Designing a minibinder for a bacterial N-acetyltransferase domain

How can a small protein grip a surface that is both oily and positively charged? This site, on an N-acetyltransferase domain-containing protein from Gammaproteobacteria, is a mostly helical patch where isoleucine, leucine and proline lie among lysines. A binder has to cover the nonpolar side chains without stranding the charges beside them.

The target: MTIPNSLIIEVLNPIKLPLIKKLYKAHYPSGRAKKDELIITASREGVIVALLRLKTVEQYRLLTGMLVIPEVRGTSVGRTLLEHCENKVFEDGDYCFAFSYLEKYYAQHGFETIDSHELPNSLKMAFQRYVVSGKDLIPMQFIPSKVSKRAL

The starting binder, 67 residues long: NGFTEEEIEEMRDFALLAYQLYREMIAEGDKLTLEEAARLYMEDEPEEIRKRRLLLEHLRYFERKFQ

Modelled complex:
């Protein structure tokens, strides 16, 4: 035995998309994974326990559909996934629509709250549709220079 | 129908791997038909539907071949 219980964080091979759809069906029914999205998974002992997706909208990327399965909520799994993505995956200017109660959570990982009027039109239209449907979301943007400010 | 030889060959390679995953999911207790498995990859949009039919054709071929 070498390293039990370690997380493996990786880009999802597109062939495995059905496993993501199965997890969403079980734990996040409004989530819809598509084959053209960048999906990052955290796995433990060969089992996906957390994931997030970057959806391309025109030239923009939108972080969406973050899921941590109930069995590992309240552990460091979600934070570890976001720390990996902050260092290896997110690019300056990437967006997310965060539930308002998660604002500080994403802010710890390089995102800054922006005004919805600052969104590019395609993302603004998507954001407005979600808000009209009743979701309590705020728009945020990945700004890595702000990460060093918060670390101080 | 309307596919190049390259597109058909690429879909066949993809379908073999998709079939292997399908078999693993069935073995673990999932209740999927091949049609449902194909829909997990290809959306219900017009331009995706003919790709889904090609994928399903290959999945059915592999099911016959490996049973």
């Amino acid at each position: 035995m070498t390293i039990p219980n370690s997380l493996i964080i990786e880009v999802l091979n597109p062939i495995k998309l059905p496993l993501i759809k199965k997890l969403y069906k079980a734990h996040y029914p409004s989530g819809r994974a598509k084959k053209d999205e960048l999906i990052i998974t955290a796995s433990r002992e060969g089992v996906i326990v957390a994931l997030l997706r970057l959806k391309t909208v025109e030239q923009y990327r939108l972080l969406t559909g973050m899921l941590v399965i109930p069995e590992v909520r309240g552990t460091s799994v979600g934070r570890t996934l976001l720390e990996h993505c902050e260092n290896k995956v997110f690019e300056d200017g990437d967006y997310c629509f965060a539930f308002s109660y998660l604002e500080k959570y994403y802010a710890q990982h390089g995102f800054e709250t922006i005004d919805s009027h600052e969104l590019p039109n395609s993302l603004k239209m998507a954001f407005q549709r979600y808000v009209v449907s009743g979701k309590d979301l705020i728009p945020m943007q990945f700004i890595p220079s702000k990460v060093s400010k918060r670390a101080l | 129908n309307g596919f190049t030889e390259e597109e058909i060959e690429e879909m066949r390679d993809f379908a073999l791997l998709a079939y292997q995953l399908y078999r693993e999911m069935i073995a673990e207790g999932d209740k999927l038909t091949l049609e449902e498995a194909a829909r997990l990859y290809m959306e219900d949009e017009p331009e995706e539907i003919r790709k889904r039919r090609l994928l399903l054709e290959h999945l059915r071929y592999f099911e016959r071949k490996f049973q």

All structures and outcomes here are computed predictions of binding, and none is measured. Each mutant is built on and compared with the current lead, which at first is the starting design.

1. The binder's Tyr41, in helix 2, rests against the target's Ile15 and Pro18 and hydrogen-bonds to the Ile15 backbone. Would you expect Y41D to push predicted affinity up or down? Down, and sharply. The model cannot place this mutant reliably. Aspartate is probably too short and too polar to cover the surface under the ring.

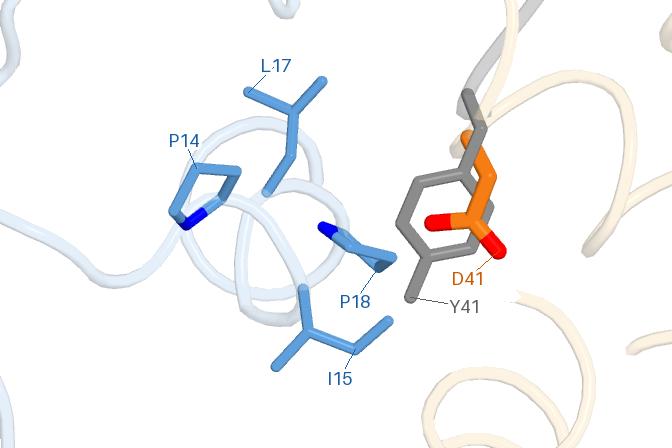
Y41D overlaid on the earlier pose by the target's Ile15 and Pro18, with the old side chain gray, the new one orange and target residues blue. The close-ups each come from a single predicted structure, whose polar contacts are dashed; only those that persist from model to model count as bonds in the text.

2. In helix 3, the binder's Glu48 forms a salt bridge with the target's Lys35. True or false: E48D is predicted to cost some binding. True, and a great deal, with no dependable pose left. The charge is unchanged, so the likely trouble is reach, as aspartate is one carbon shorter.

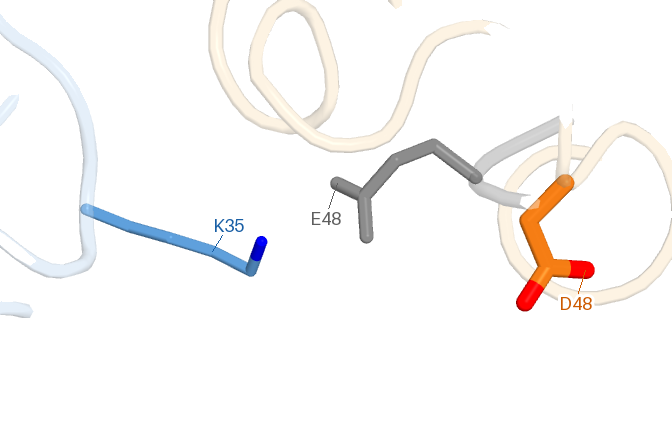
E48D overlaid on the earlier pose, with the target's Lys35.

3. If we swap in Y41E, replacing the binder's ring on Ile15 and Pro18 with a longer acid, does the modelled hold change? Yes, it weakens, and the placement is uncertain. Glutamate reaches farther than aspartate, but presumably still brings charge to a nonpolar spot.

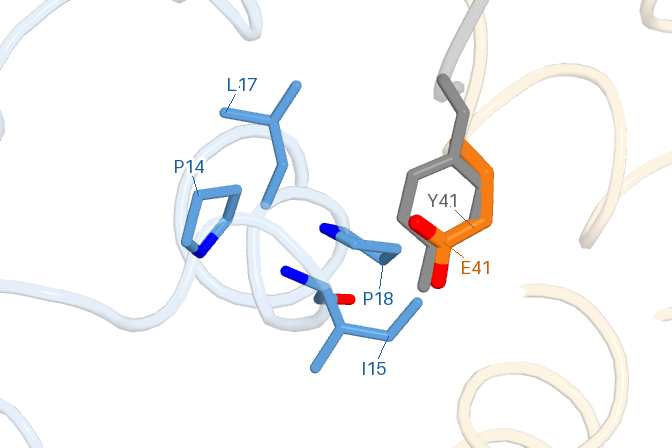
Y41E near the target's Ile15 and Pro18.

4. The binder's Leu40, in helix 2, touches the target's Pro18 and Lys21, and its backbone hydrogen-bonds to that lysine. Is L40R predicted to bind more tightly than the current lead? No, far less tightly. No trustworthy pose emerges, but arginine plausibly spoils the nonpolar fit while setting a positive charge beside the target's lysines.

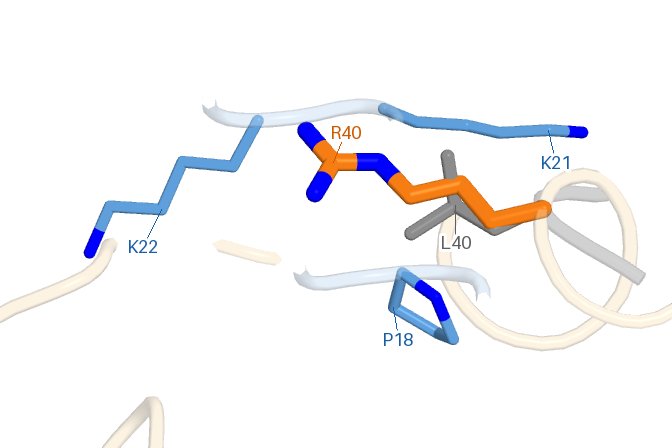
L40R overlaid on the earlier pose, with the target's Pro18, Lys21 and Lys22.

5. From a binder loop, Asp30 leans on the target's Lys22 and forms a salt bridge with it. Is D30N a poorer binder in the model? Yes, much poorer, and its position on the target is unresolved. Asparagine keeps nearly the same shape, which points to the negative charge as what matters.

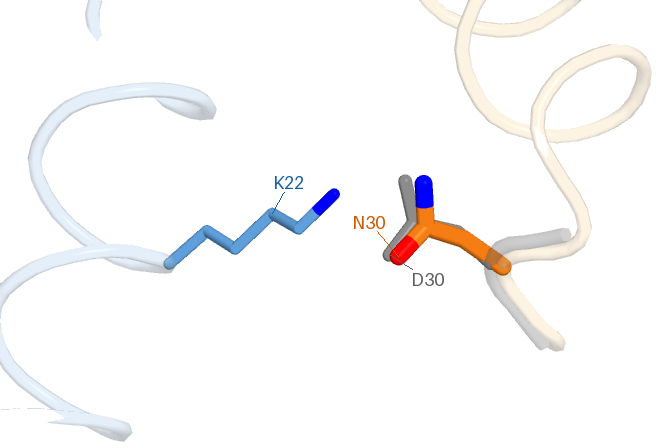
D30N overlaid on the earlier pose, with the target's Lys22.

6. D30V replaces that same partner of Lys22 with a branched hydrocarbon. Which way does computed affinity move? Steeply down, without a credible pose. Valine could in principle lie along the lysine's carbon chain, but that apparently cannot replace an ion pair.

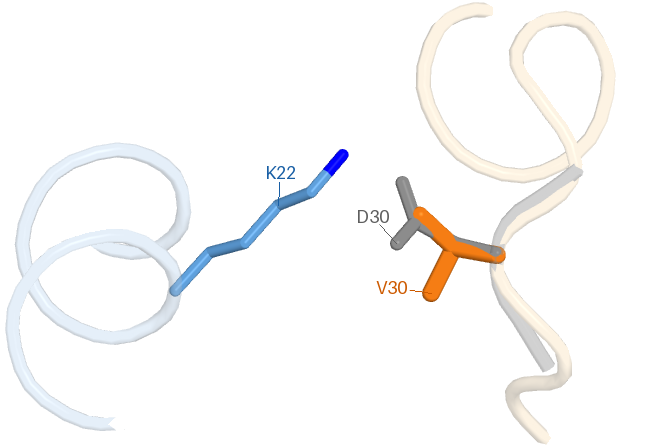
D30V overlaid on the earlier pose, beside the target's Lys22.

7. The binder's Glu43, in the loop after helix 2, makes a salt bridge with the target's Lys21. True or false: E43D loses predicted binding. False; binding is about the same, and the current lead stays. Asp43 has no lasting contact with the target, so this bridge seems dispensable, at least while the residue remains a small acid.

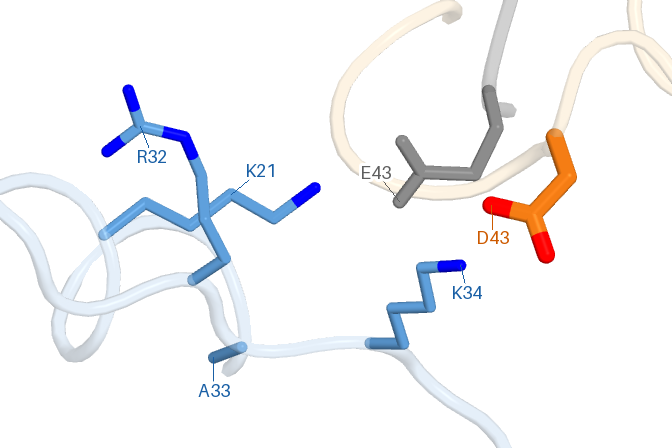
E43D with the target's Lys21, Arg32, Ala33 and Lys34.

8. Suppose we bring in D30Q, putting a longer amide where the binder's aspartate pairs with Lys22. Is the predicted grip any different? Yes, it is far weaker, and the pose is unreliable. Glutamine can hydrogen-bond, but like asparagine and valine it is neutral, the likely failing of all three.

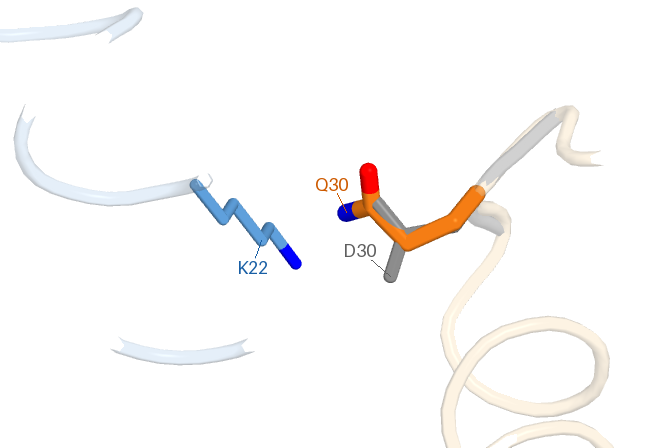
D30Q overlaid on the earlier pose, next to the target's Lys22.

9. The binder's Leu21, in helix 1, nestles against the target's Pro18 and Leu19. Should L21R bind more tightly than the current lead? No, the prediction is less tightly, with the docking in doubt. Arginine's charged tip is probably a poor match for two hydrocarbon neighbors.

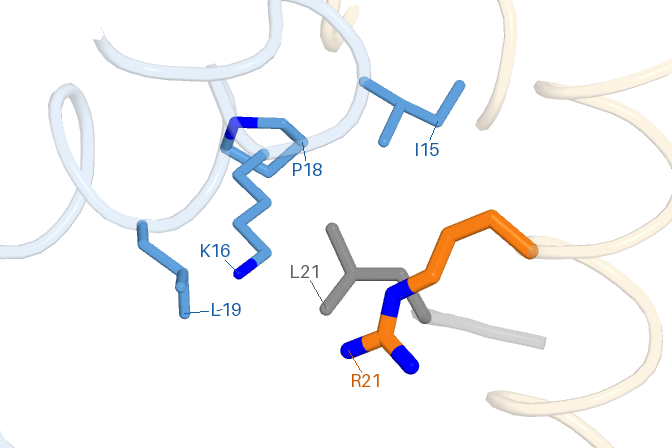
L21R among the target's Ile15, Lys16, Pro18 and Leu19.

10. Y41M offers the target's Ile15 and Pro18 a flexible, nonpolar chain in place of the binder's tyrosine. Is this a poorer predicted binder? Yes, and it has no settled pose. Oiliness alone seems insufficient, since methionine lacks both the flat ring and the hydroxyl that can bond to the target's backbone.

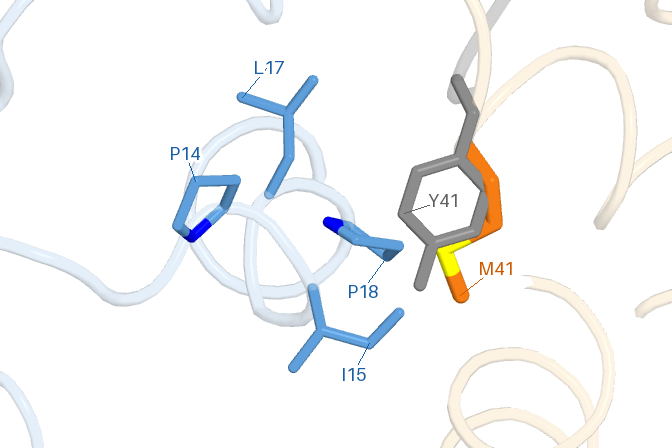
Y41M overlaid on the earlier pose, with the target's Ile15 and Pro18.

11. The binder's Asp13, in helix 1, has no steady contact with the target. What is your guess for D13N: predicted affinity up or down? Up, and this mutant becomes the current lead. Asn13 makes no steady contact either, so the contacts do not explain the gain. An effect within the binder is possible.

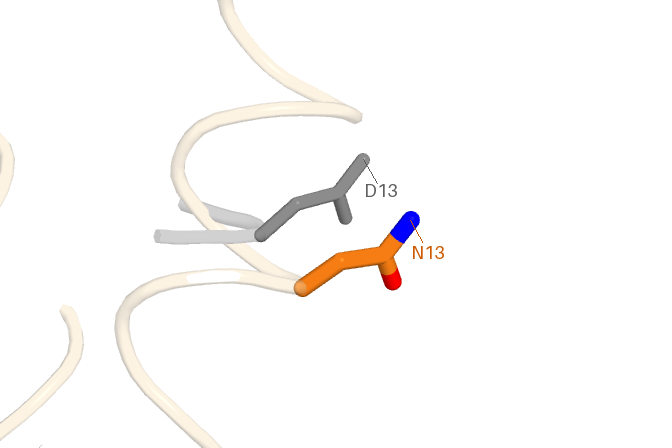
D13N, with no target residue close enough to be drawn.

12. With D13N in place, the binder's Tyr41 still covers Ile15 and Pro18 and keeps its hydrogen bond. True or false: Y41E costs predicted binding in this setting. True, and heavily, leaving no convincing pose. The mismatch between a carboxylate and this nonpolar patch presumably persists.

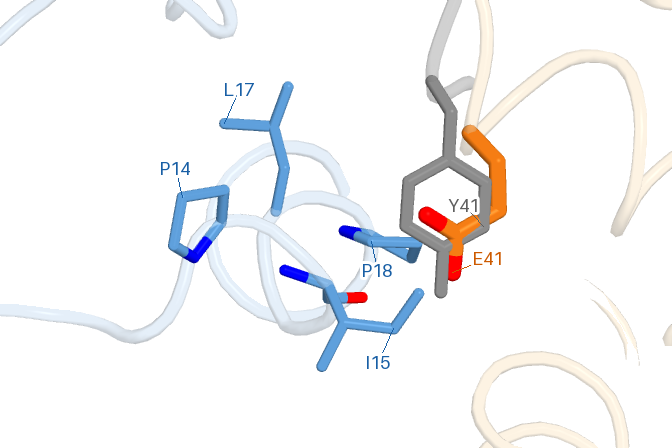
Y41E in the D13N binder, near the target's Ile15 and Pro18.

13. The binder's Ala18, in helix 1, only grazes the target's Ile15. If we swap in A18S, does the modelled hold change? Yes, it falls a long way, and the model is unsure where the binder sits. So light a contact hardly accounts for this. Serine may bury a hydroxyl awkwardly or destabilize the helix.

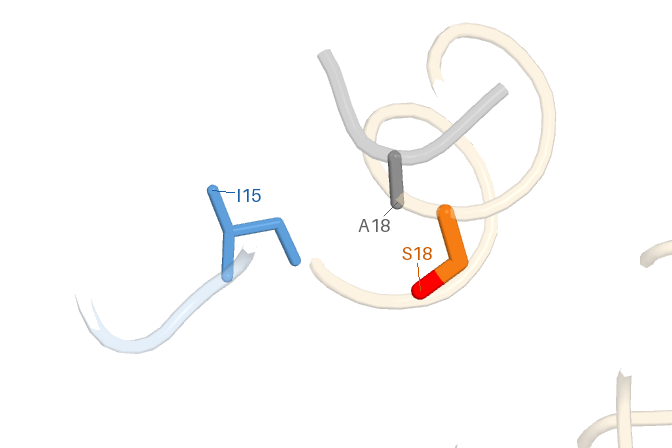
A18S beside the target's Ile15.

14. Y41I puts a branched, nonpolar residue where the binder's tyrosine meets Ile15 and Pro18. Is binding predicted to be tighter than in the current lead? No, much looser, with no reliable placement. Like methionine, isoleucine has neither ring nor hydroxyl, and it probably falls short of the target as well.

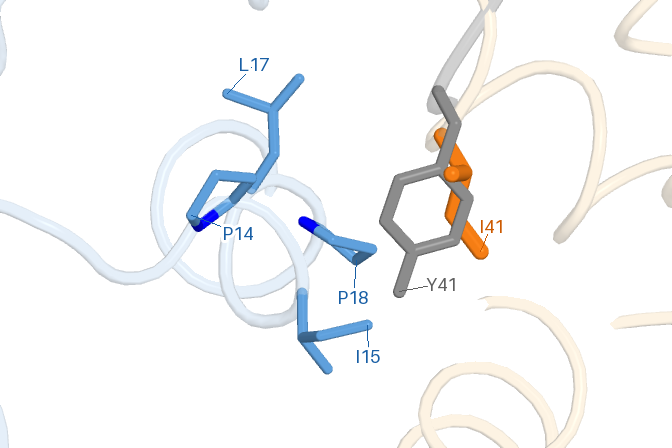
Y41I overlaid on the earlier pose, with the target's Ile15 and Pro18.

15. The binder's Leu17, in helix 1, presses on the target's Ile15, and L17G removes its side chain. Is the result a poorer binder by prediction? No, a better one, and it becomes the current lead, carrying D13N + L17G. Gly17 scarcely brushes Ile15. Glycine usually weakens a helix, so the gain is unexpected; perhaps the leucine crowded Ile15 and its removal lets neighbors settle closer.

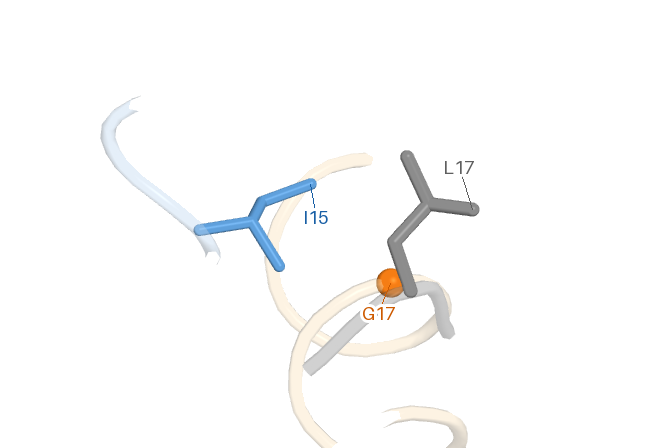
L17G beside the target's Ile15.

16. The binder's Leu21 now touches the target's Ile15 as well as Pro18 and Leu19. Do you think L21A raises or lowers computed affinity? It lowers it greatly, and no firm pose remains. Alanine probably leaves a hollow over these residues. Together with L21R, this suggests that the position needs both bulk and nonpolar character.

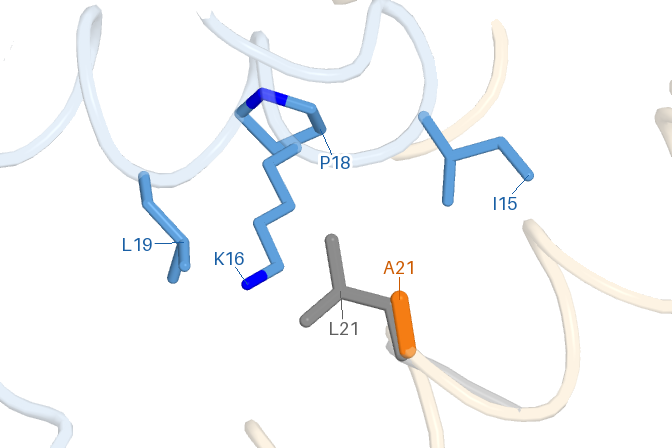
L21A overlaid on the earlier pose, with the target's Ile15, Pro18 and Leu19.

17. The binder's Met42, in the loop after helix 2, makes only glancing contact with the target's Lys35. True or false: M42Y gives up some predicted binding. False; it gains binding, and the current lead becomes D13N + L17G + M42Y. Tyr42 lies against Lys35, and the binder's Glu43 regains its salt bridge with the target's Lys21. An aromatic face suits lysine's long carbon chain and positive tip, and may also steady the loop.

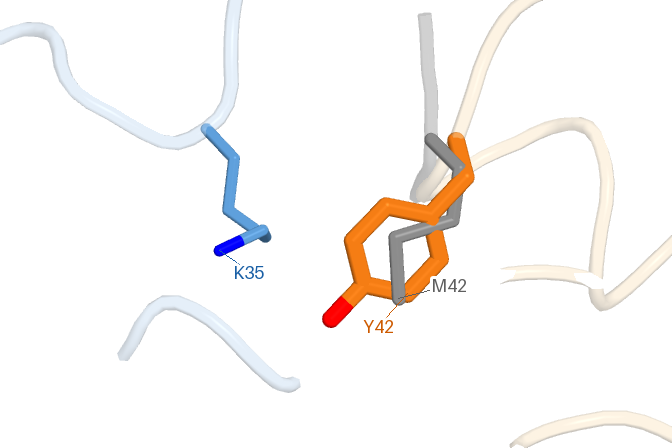
M42Y with the target's Lys35.

18. The binder's Tyr41 now contacts the target's Ile15, Leu17 and Pro18, with its hydrogen bond intact. If we introduce Y41M here, is the expected hold any different? Yes, it is far weaker, and the pose is again uncertain. The gains elsewhere apparently cannot make up for losing this tyrosine's packing and hydrogen bond.

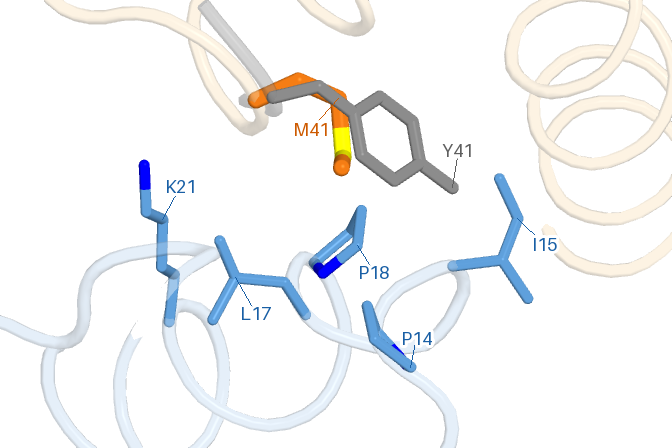
Y41M near the target's Ile15, Leu17, Pro18 and Lys21.

19. E43W trades the binder's glutamate, paired with the target's Lys21, for a large ring system. Does it bind more tightly than the current lead in the model? No, less tightly. Trp43 lies against the target's Lys21, Arg32 and Lys34 and hydrogen-bonds to the Ala33 backbone, but the binder's Leu21 and Met25 both lose contact with the target's Leu19. Since E43D shed the salt bridge harmlessly, the likelier cause is bulk that shifts the binder off the nonpolar patch.

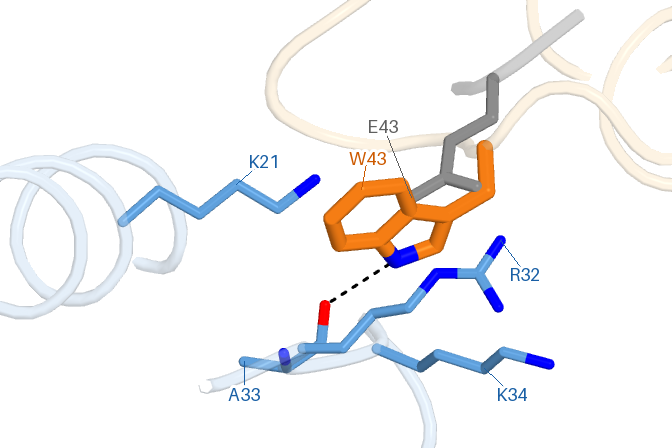
E43W with the target's Lys21, Arg32, Ala33 and Lys34.

The best design overall is D13N + L17G + M42Y, which has a confidently modelled interface and is predicted to bind far better than the start.

Its sequence: NGFTEEEIEEMRNFALGAYQLYREMIAEGDKLTLEEAARLYYEDEPEEIRKRRLLLEHLRYFERKFQ

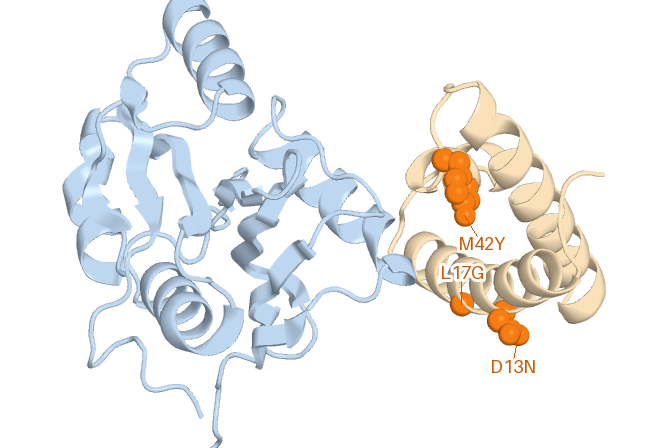
The whole final complex, with the target pale blue, the binder pale orange and the side chains that differ from the start as orange spheres.

The predictions favor a close nonpolar cover over the target's Ile15, Pro18 and Leu19. The binder's Tyr41 is central, combining packing with a hydrogen bond to the Ile15 backbone; neither acids nor aliphatic residues replace it, although the ring and hydroxyl were never tested separately. Binder position 21 wants a bulky hydrophobic residue, and position 40 prefers leucine to arginine. The binder's Phe14 and Met25 complete the cover but were not varied. Nearby, the model favors glycine over leucine at binder position 17, alanine over serine at 18 and asparagine over aspartate at 13, for less clear reasons.

Around that core, the predictions favor a negative charge at binder position 30 for the target's Lys22 and a tyrosine at 42 against its Lys35. Position 43, facing the target's Lys21, accepts either acid. Glutamate outperforms aspartate at binder position 48 in the starting design, though its salt bridge is not among the final contacts. What to avoid, by these predictions, is charge on the nonpolar patch, a smaller residue at 21 or 41, a neutral one at 30, and bulk at the rim that adds contacts at the expense of the core.